Biochemist: The target is the Holliday junction DNA helicase RuvA from Mycoplasmatota: MLLYKLGEIVYKKSNNLIFGNKGDGYLVIVSDESRYKINEKVKLYLYEYITEYNKTTYGFKDFNELLLFLDLISIDKIGPKIAMGILDKGWENVVKLITQENWQEISKFPFVNESTARLLCVELSEKWTKIMNCKSKDKSSSKLKINKLKEILN

The starting binder is a nanobody, numbered sequentially along its chain: QVQLVESGGGLVQAGDSLRLACAASGITGLMIHQGWFRQAPGKEREYIARISVADGYAYYADSVKGRYTISRDNAKNTAYLQMNSLKPEDTANYYCAALLLINRGGEPVKEDYWGQGTQVTVSS

Folding the sequences together gives this model.
Amino acid sequence: MLLYKLGEIVYKKSNNLIFGNKGDGYLVIVSDESRYKINEKVKLYLYEYITEYNKTTYGFKDFNELLLFLDLISIDKIGPKIAMGILDKGWENVVKLITQENWQEISKFPFVNESTARLLCVELSEKWTKIMNCKSKDKSSSKLKINKLKEILN
Amino acid sequence: QVQLVESGGGLVQAGDSLRLACAASGITGLMIHQGWFRQAPGKEREYIARISVADGYAYYADSVKGRYTISRDNAKNTAYLQMNSLKPEDTANYYCAALLLINRGGEPVKEDYWGQGTQVTVSS
């Protein structure tokens, strides 16, 4: 089950946020932390990992960032910690490398060797190419409709 | 306890269709994907298809692309495998599988769960 919360960034140190929601504070680990500002009101997609003694929450700014996280951890040898480290390079940049099948650059990520980088590309490139192409086609279609309307009005 | 129960197997003729179901219950943690494998007598277990729980994206092995469709009813925690244009080569025991992210000993781990299998026999 996917969960999101609306809230505010109360504190930030490196990749650790305190995210305030309805009077509760959550310690949330994020990737690409430069996207978050103290006092910013945001929607975060959250994955909570709870143990007898600890609660760890991973946070994502975009639904596609959460999707990529889940796709990364589905790859052999990639757990949640390695996946968050990969995403620290920016999820859209990671998608670009995947769709280009650029395993060479991916293998430079922390704890990602060549065989894992190649597997990641084989497993995910088709899906993420479709996701990004659908996004591109939607923008082109909307732009074409706007241009057609301008022609008519002129 | 996580349980995967397959149903819908049977004996059919070449060219027929079958729909398998895999009902998941007792889910603890986060289900990442649900899928299907098969094993013909004397052969190794073969990956067939999987579906991402988060967005419903389906992956297929090349051997079944275009003939099989995987889908999921999220409310029932049930995955379906629609098998069309069946061939004698599709004869196998079909296993449901699920990948979960669970809590174990203070850290999240990935865990595979398997059903008992359902037999599909395609006669010529």
């Amino acid at each position: 089950m996917l969960l999101y919360k609306l809230g505010e960034i109360v504190y930030k140190k490196s990749n650790n946020l305190i995210f305030g929601n309805k009077g509760d504070g959550y310690l949330v680990i994020v990737s690409d932390e430069s996207r978050y500002k103290i006092n910013e009101k945001v929607k975060l997609y959250l994955y909570e990992y709870i143990t007898e003694y600890n609660k760890t929450t991973y946070g994502f700014k975009d639904f596609n960032e959460l999707l990529l996280f889940l796709d990364l951890i589905s790859i052999d040898k990639i757990g949640p910690k390695i996946a968050m480290g990969i995403l620290d390079k920016g999820w859209e940049n990671v998608v670009k490398l995947i769709t280009q099948e650029n395993w060479q650059e991916i293998s430079k990520f922390p704890f990602v060797n060549e065989s894992t980088a190649r597997l990641l590309c084989v497993e995910l490139s088709e899906k993420w190419t479709k996701i990004m192409n659908c996004k591109s086609k939607d923008k082109s279609s909307s732009k074409l409709k706007i241009n057609k309307l301008k022609e008519i009005l002129n | 306890q996580v349980q995967l129960v397959e149903s819908g197997g049977g004996l059919v003729q070449a060219g027929d269709s079958l729909r398998l179901a895999c009902a998941a219950s007792g889910i603890t943690g986060l289900m990442i994907h649900q899928g299907w494998f098969r094993q013909a007598p004397g052969k190794e277990r073969e990956y067939i298809a999987r579906i991402s729980v988060a967005d419903g994206y389906a992956y297929y092995a090349d051997s079944v692309k275009g003939r099989y469709t995987i889908s999921r009813d999220n409310a029932k925690n049930t995955a379906y495998l629609q098998m069309n244009s069946l061939k004698p080569e599709d004869t196998a025991n079909y296993y449901c599988a699920a990948l979960l992210l669970i809590n174990r000993g203070g850290e999240p781990v990935k865990e595979d769960y398997w059903g008992q299998g359902t037999q599909v026999t395609v006669s010529s």

Structural biologist: None of these binders has been made or tested; all structures and binding effects are predictions.

Biochemist: Explain what Ala54Val, in CDR2, does to binding.

Structural biologist: It greatly enhances predicted binding. Alanine only grazes the target's Leu67 and Leu70, whereas valine sits against Phe63 and Leu70, and the binder's Leu101 gains contact with target Ile73. The branched side chain probably fills a hydrophobic patch that a methyl group leaves open. This becomes the working design.

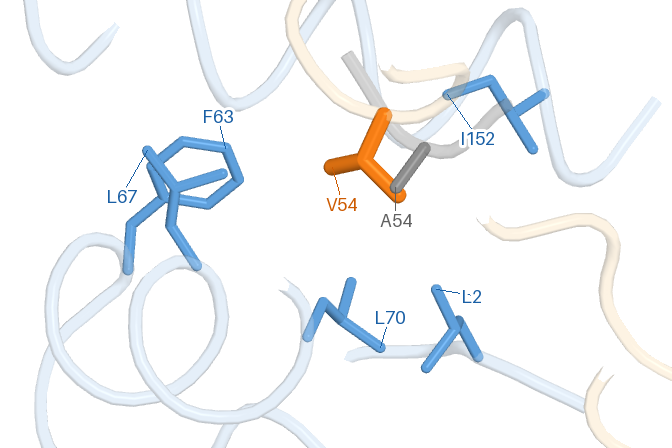
Ala54Val near target Phe63, Leu67 and Leu70, with the old side chain gray, the new one orange and target residues blue. Throughout, dashed lines are the polar contacts of just the one model drawn; the text goes by what most predictions agree on, which may be fewer bonds.

Biochemist: What is the expected outcome of Val54Ile?

Structural biologist: Probably unchanged binding. Isoleucine keeps the target's Phe63 and Leu70 and also reaches Leu66, but the binder's Gly106 loses its backbone hydrogen bond to target Tyr49. The extra carbon seems to bring no net benefit, so valine stays.

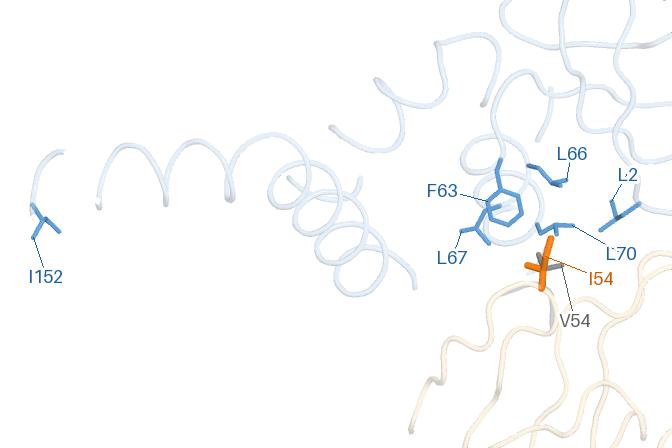
Val54Ile with target Phe63, Leu66, Leu67 and Leu70.

Biochemist: Is Asp55Thr, next door, tolerated without loss of affinity?

Structural biologist: No, predicted affinity falls sharply. Aspartate rests against the target's Leu67 and forms a salt bridge with Lys127. With threonine, no reliable complex emerges, so I can only infer that losing the negative charge matters. We keep aspartate.

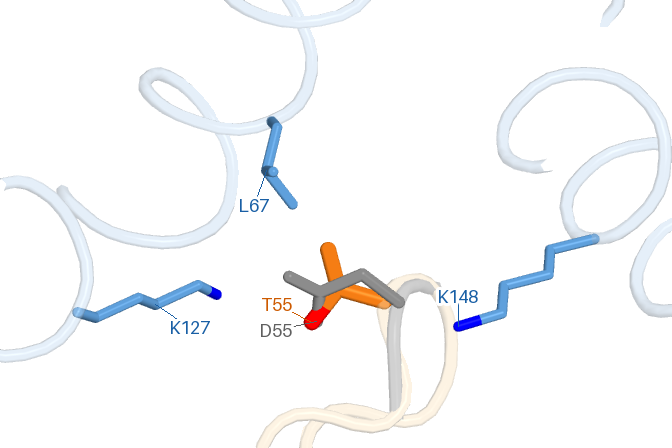
Asp55Thr overlaid on the earlier pose, with target Leu67 and Lys127.

Biochemist: Should I expect His33Leu + Val54Ala + Pro108Leu to leave binding intact, or change it?

Structural biologist: Expect a change for the worse. In CDR1, Leu33 meets the target's Ser74, which histidine hardly reached. In CDR3, Leu108 adds target Tyr47 to proline's partners, Tyr49 and Pro80. But Ala54 gives up the snug fit against Phe63 and Leu70. That plausibly contributes, though this step cannot apportion the blame. The set is dropped.

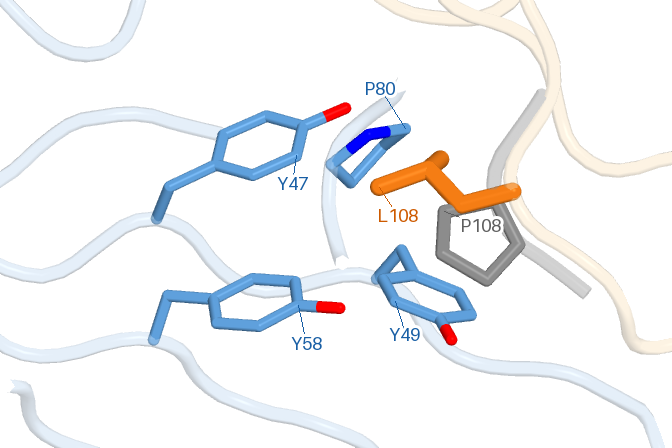
Pro108Leu with target Tyr47, Tyr49, Tyr58 and Pro80.

Biochemist: True or false: Val54Arg + Pro108Met + Lys110Trp would cost the binder some binding.

Structural biologist: True, the predicted loss is large, and the binder finds no convincing placement. Arginine brings charge to valine's hydrophobic patch, and methionine replaces the rigid proline beside target Tyr49 and Pro80. Tryptophan cannot reproduce the hydrogen bonds from CDR3's Lys110 to the backbone of target Ile73, Ile75 and Ile78. Any of these could be responsible, and none is kept.

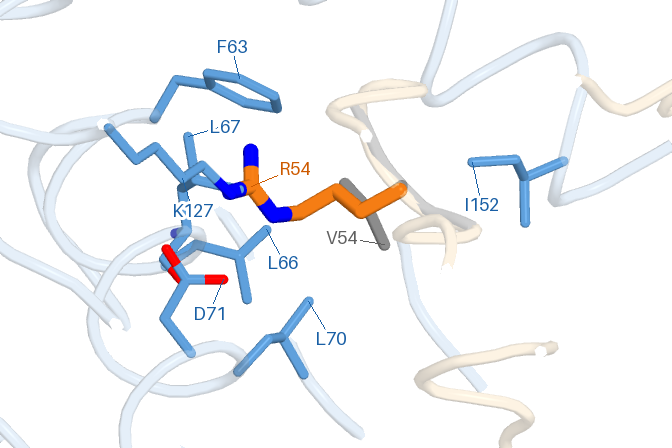
Val54Arg overlaid on the earlier pose, with target Phe63, Leu67 and Leu70.

Biochemist: Does Pro108Leu alone reduce how well the binder holds on?

Structural biologist: Yes, the modelled hold is reduced. Leucine retains the target's Tyr49 and Pro80 and adds Tyr47 and Tyr58, so these contacts don't explain the loss. Proline restricts its own backbone, and may help shape CDR3 for binding. It stays.

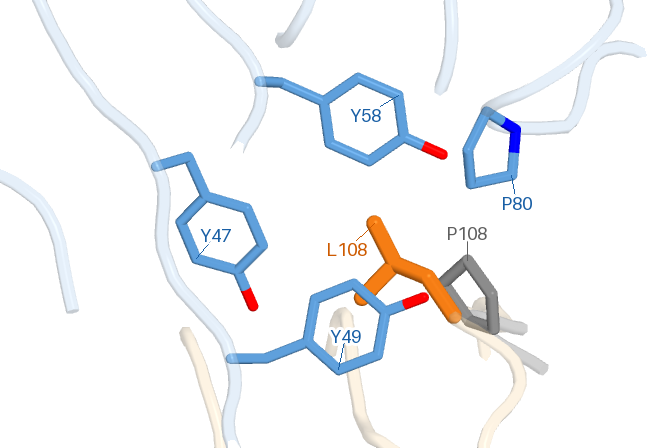
Pro108Leu among target Tyr47, Tyr49, Tyr58 and Pro80.

Biochemist: Explain the effect of Gly106Glu, also in CDR3.

Structural biologist: It enhances predicted binding. Glycine's backbone hydrogen-bonded to the target's Tyr49, while glutamate merely brushes Tyr49, Asn54 and Thr56. However, the backbones of binder Arg104 and Gly105 now bond to Tyr49, and binder Lys110 settles against target Ile73. Replacing a flexible glycine may favor a better loop shape. Glu106 joins the working design.

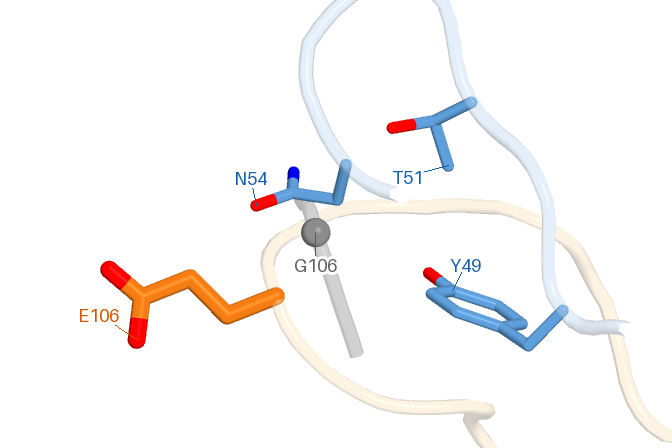
Gly106Glu near target Tyr49, Thr51 and Asn54.

Biochemist: What outcome is expected for Leu30Ser, in CDR1?

Structural biologist: Probably much diminished binding. Leucine lies against the target's Leu2 and Tyr47; serine offers just a hydrogen bond to Tyr47. The binder's Leu101 shifts from target Tyr47 to Tyr49, and its Arg104 and Gly105 lose their bonds to Tyr49. New contacts, from binder His33 to target Ser74 and binder Val54 to target Leu149, apparently don't compensate. The working design is unchanged.

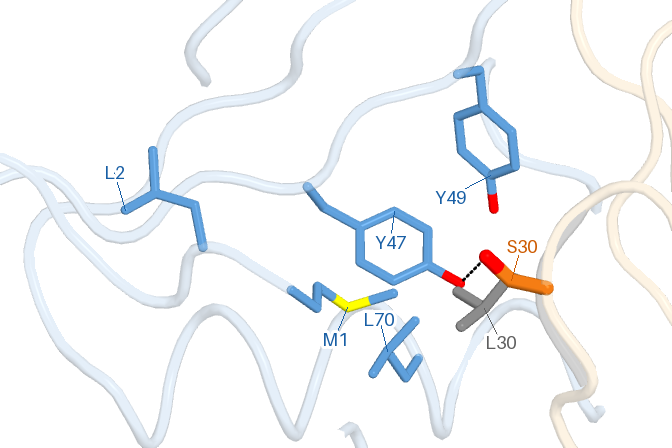
Leu30Ser with target Leu2, Tyr47 and Tyr49.

Biochemist: Can the binder tolerate Asp55Met?

Structural biologist: No, the computed affinity drops steeply, with no dependable pose. Methionine could in principle lie against the target's Leu67, but it cannot pair with Lys127 as aspartate does. Hydrophobic bulk seems no substitute for that charge, so aspartate remains.

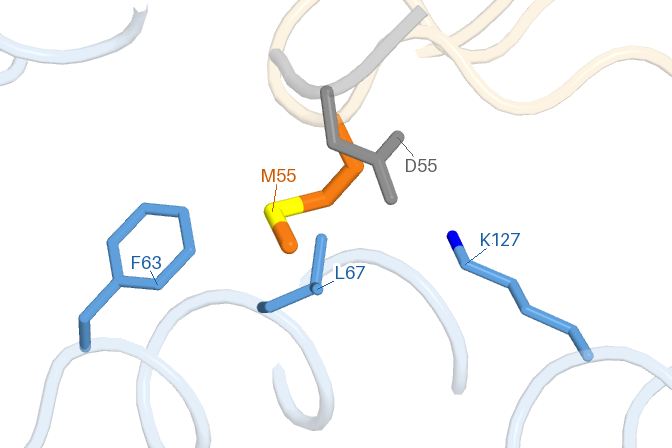
Asp55Met overlaid on the earlier pose, with target Phe63, Leu67 and Lys127.

Biochemist: Should I expect Glu106Lys to change binding?

Structural biologist: Expect it to leave binding about intact. Lysine, like glutamate, only skims the target's Tyr49, Asn54 and Thr56. Indifference to charge reversal suggests that the earlier gain came from replacing glycine rather than from electrostatics. We stay with glutamate.

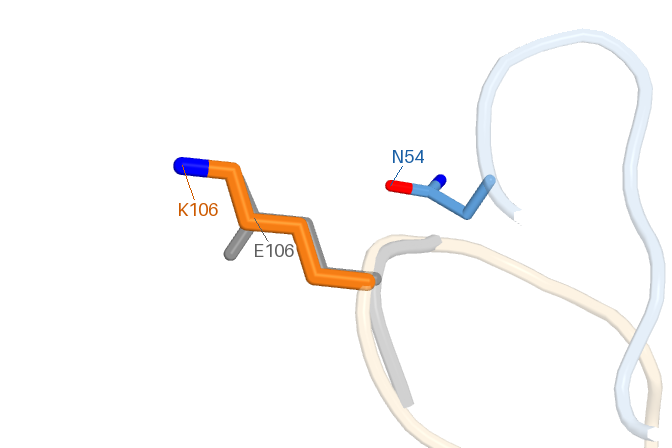
Glu106Lys beside target Asn54.

Biochemist: True or false: Leu30Ser + His33Thr + Asp112Thr would cost some binding.

Structural biologist: False; it is predicted to gain binding. Ser30 gives up the target's Leu2 but hydrogen-bonds to Tyr47 and now nestles against both Tyr47 and Tyr49. Thr33, like histidine, scarcely reaches target Ser74, and CDR3 position 112 has no lasting target contact before or after.

Nearby, binder Gly29 forms a backbone-to-backbone hydrogen bond with target Ile50, while binder Ile102 bonds through its backbone to Tyr49. Binder Leu101 moves from Tyr47 to Tyr49, and the binder loses Ile32's contact with Ile73 and Asn103's bond to Ile50. Since Leu30Ser alone did badly, one or both threonines presumably help the loops settle differently against this target strand. All three mutations enter the working design.

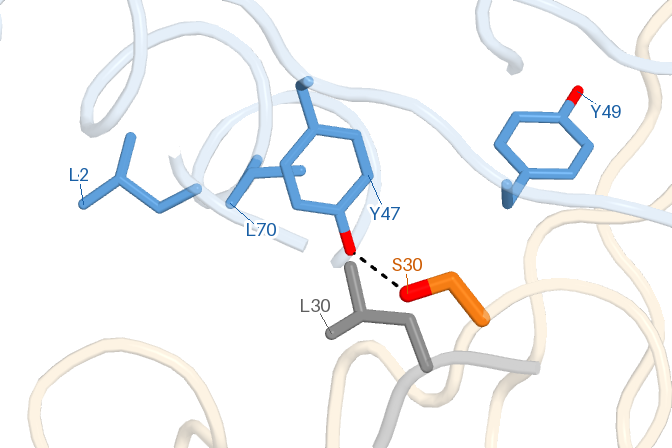
Leu30Ser with target Leu2, Tyr47, Tyr49 and Leu70.

Biochemist: Does Asp55Asn weaken the binder's hold?

Structural biologist: Yes, the predicted hold is greatly reduced, and no trustworthy complex forms. Asparagine is nearly aspartate's shape but neutral. Together with threonine and methionine, it points to the salt bridge with target Lys127, more than the contact with Leu67, as what matters. Asp55 is retained.

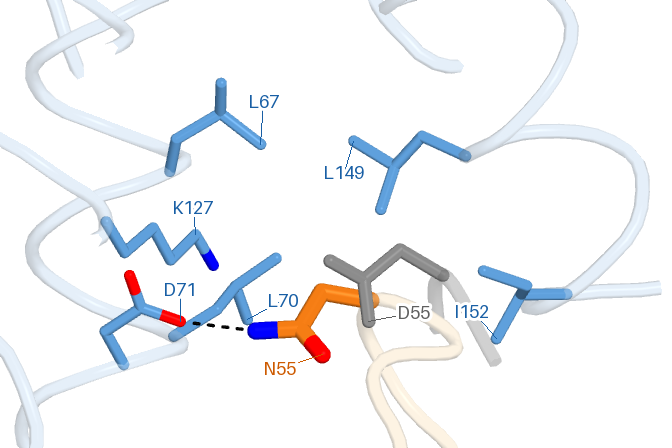
Asp55Asn overlaid on the earlier pose, with target Leu67, Asp71 and Lys127.

Biochemist: Explain what Ser30Leu + Ile102Val + Pro108Leu does.

Structural biologist: It severely impairs predicted binding. Leu30 touches the target's Leu2, Tyr47 and Leu70, but loses serine's hydrogen bond. In CDR3, Val102 lacks isoleucine's backbone bond to target Tyr49, and Leu108 adds Tyr47 and Tyr49 to proline's current partners, Tyr58 and Pro80. The bonds from binder Gly29 to target Ile50 and binder Asn103 to Tyr49 also vanish. Added hydrophobic contact seems a poor trade for that network, and we discard the set.

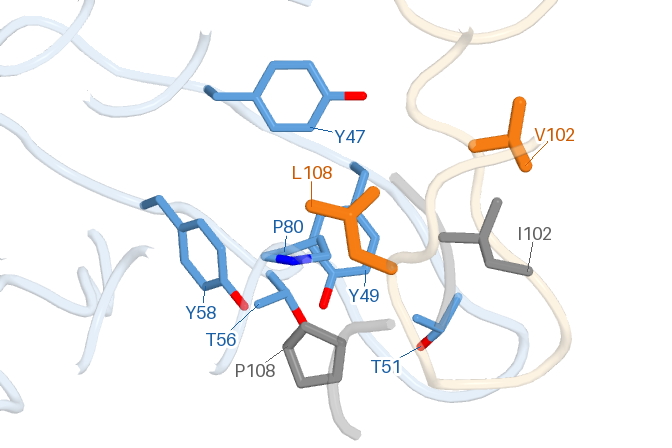
Pro108Leu and Ile102Val with target Tyr47, Tyr49, Tyr58 and Pro80.

Biochemist: What is expected from Pro108Leu by itself in this working design?

Structural biologist: Probably much weaker binding. Leucine keeps the target's Pro80 and trades Tyr58 for Tyr47 and Tyr49. Binder Ser30 and Leu101 both lose their packing against Tyr49, and Gly29 loses its bond to target Ile50. Leucine may crowd these neighbors or loosen the loop, and could alone account for the previous step's loss. Proline stays.

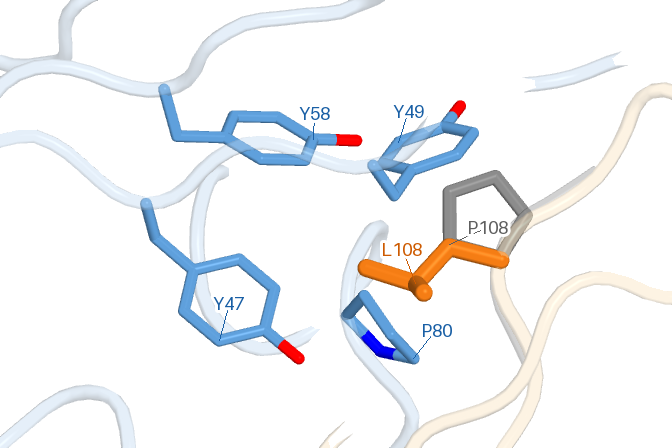
Pro108Leu, with the old binder overlaid on the new pose, near target Tyr47, Tyr49, Tyr58 and Pro80.

Biochemist: Is Tyr59Phe, in CDR2, tolerated?

Structural biologist: Yes, with predicted affinity about unchanged. Tyrosine lightly touches the target's Asp71, Glu123, Leu124 and Lys127; phenylalanine sits more firmly against Leu124 and Lys127. Binder Arg50 gains a hydrogen bond to target Ser74, and binder Leu99 reaches Ile73. The hydroxyl looks dispensable, but without a clear gain we keep tyrosine.

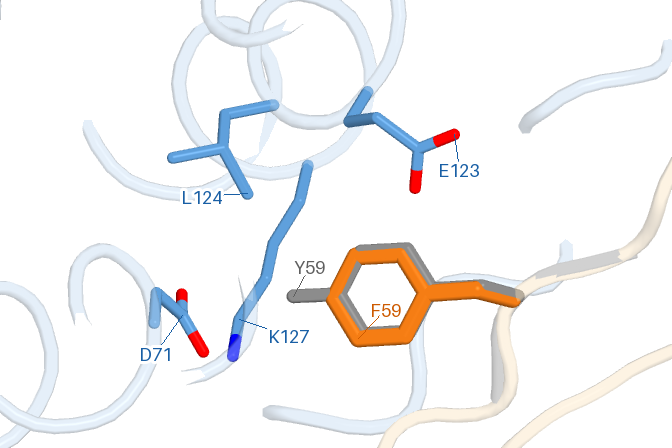
Tyr59Phe, with the old binder overlaid on the new pose, near target Asp71, Glu123, Leu124 and Lys127.

Biochemist: Should I expect Tyr57Phe + Ile102Val + Asn103Arg to leave binding intact?

Structural biologist: No, expect a large change for the worse. In CDR2, Phe57 keeps the target's Lys127 and adds Lys130. Val102 again lacks the backbone bond to target Tyr49. Arg103 forms a salt bridge with target Glu52, but surrenders asparagine's hydrogen bonds to Tyr49, Asn54 and Thr56. Binder Gly29 also loses Ile50. The lost bonds likely outweigh the new charge pair, though no mutation is isolated, and none is carried forward.

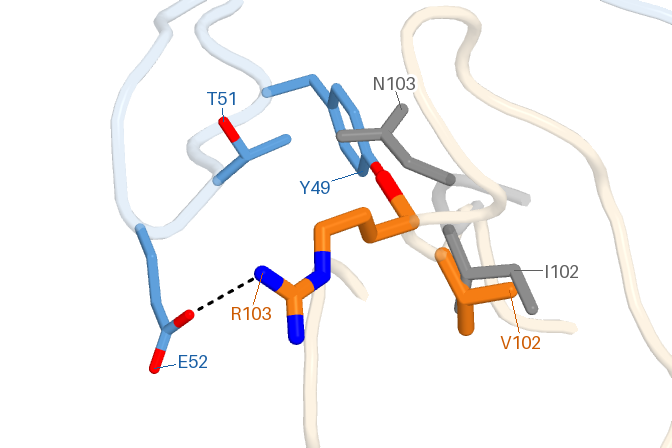
Asn103Arg and Ile102Val, with the old binder overlaid on the new pose, near target Tyr49, Thr51 and Glu52.

Biochemist: Which design is best overall?

Structural biologist: The one carrying Leu30Ser + His33Thr + Ala54Val + Gly106Glu + Asp112Thr, predicted to bind far better than the start, with a confidently modelled interface: QVQLVESGGGLVQAGDSLRLACAASGITGSMITQGWFRQAPGKEREYIARISVVDGYAYYADSVKGRYTISRDNAKNTAYLQMNSLKPEDTANYYCAALLLINRGEEPVKETYWGQGTQVTVSS

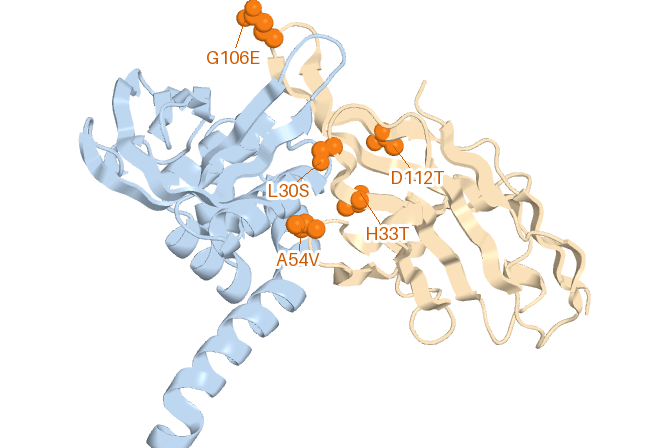
The final complex, with the target pale blue, the binder pale orange and side chains that differ from the start as orange spheres.

Biochemist: So what does this target want from a binder?

Structural biologist: Against its helices, the predictions favor a branched hydrophobic residue, valine or isoleucine, at binder position 54 beside target Leu70, and a negatively charged Asp55 facing target Lys127. Binder Arg50 pairs with target Glu123, and binder Lys110 bonds to the backbone of Ile73, Ile75 and Ile78, though neither was varied alone.

Around the target's Tyr47, Tyr49 and Ile50, they favor hydrogen bonds from the binder's Asn103 and the backbones of Gly29 and Ile102, with compact, rigid Pro108 alongside. Binder Ser30 is favored only in the company of Thr33 and Thr112. Glutamate or lysine serves at 106, and tyrosine or phenylalanine at 59.

They disfavor neutralizing Asp55, putting leucine at 108, and adding side-chain contacts at the expense of the hydrogen bonds along that target strand.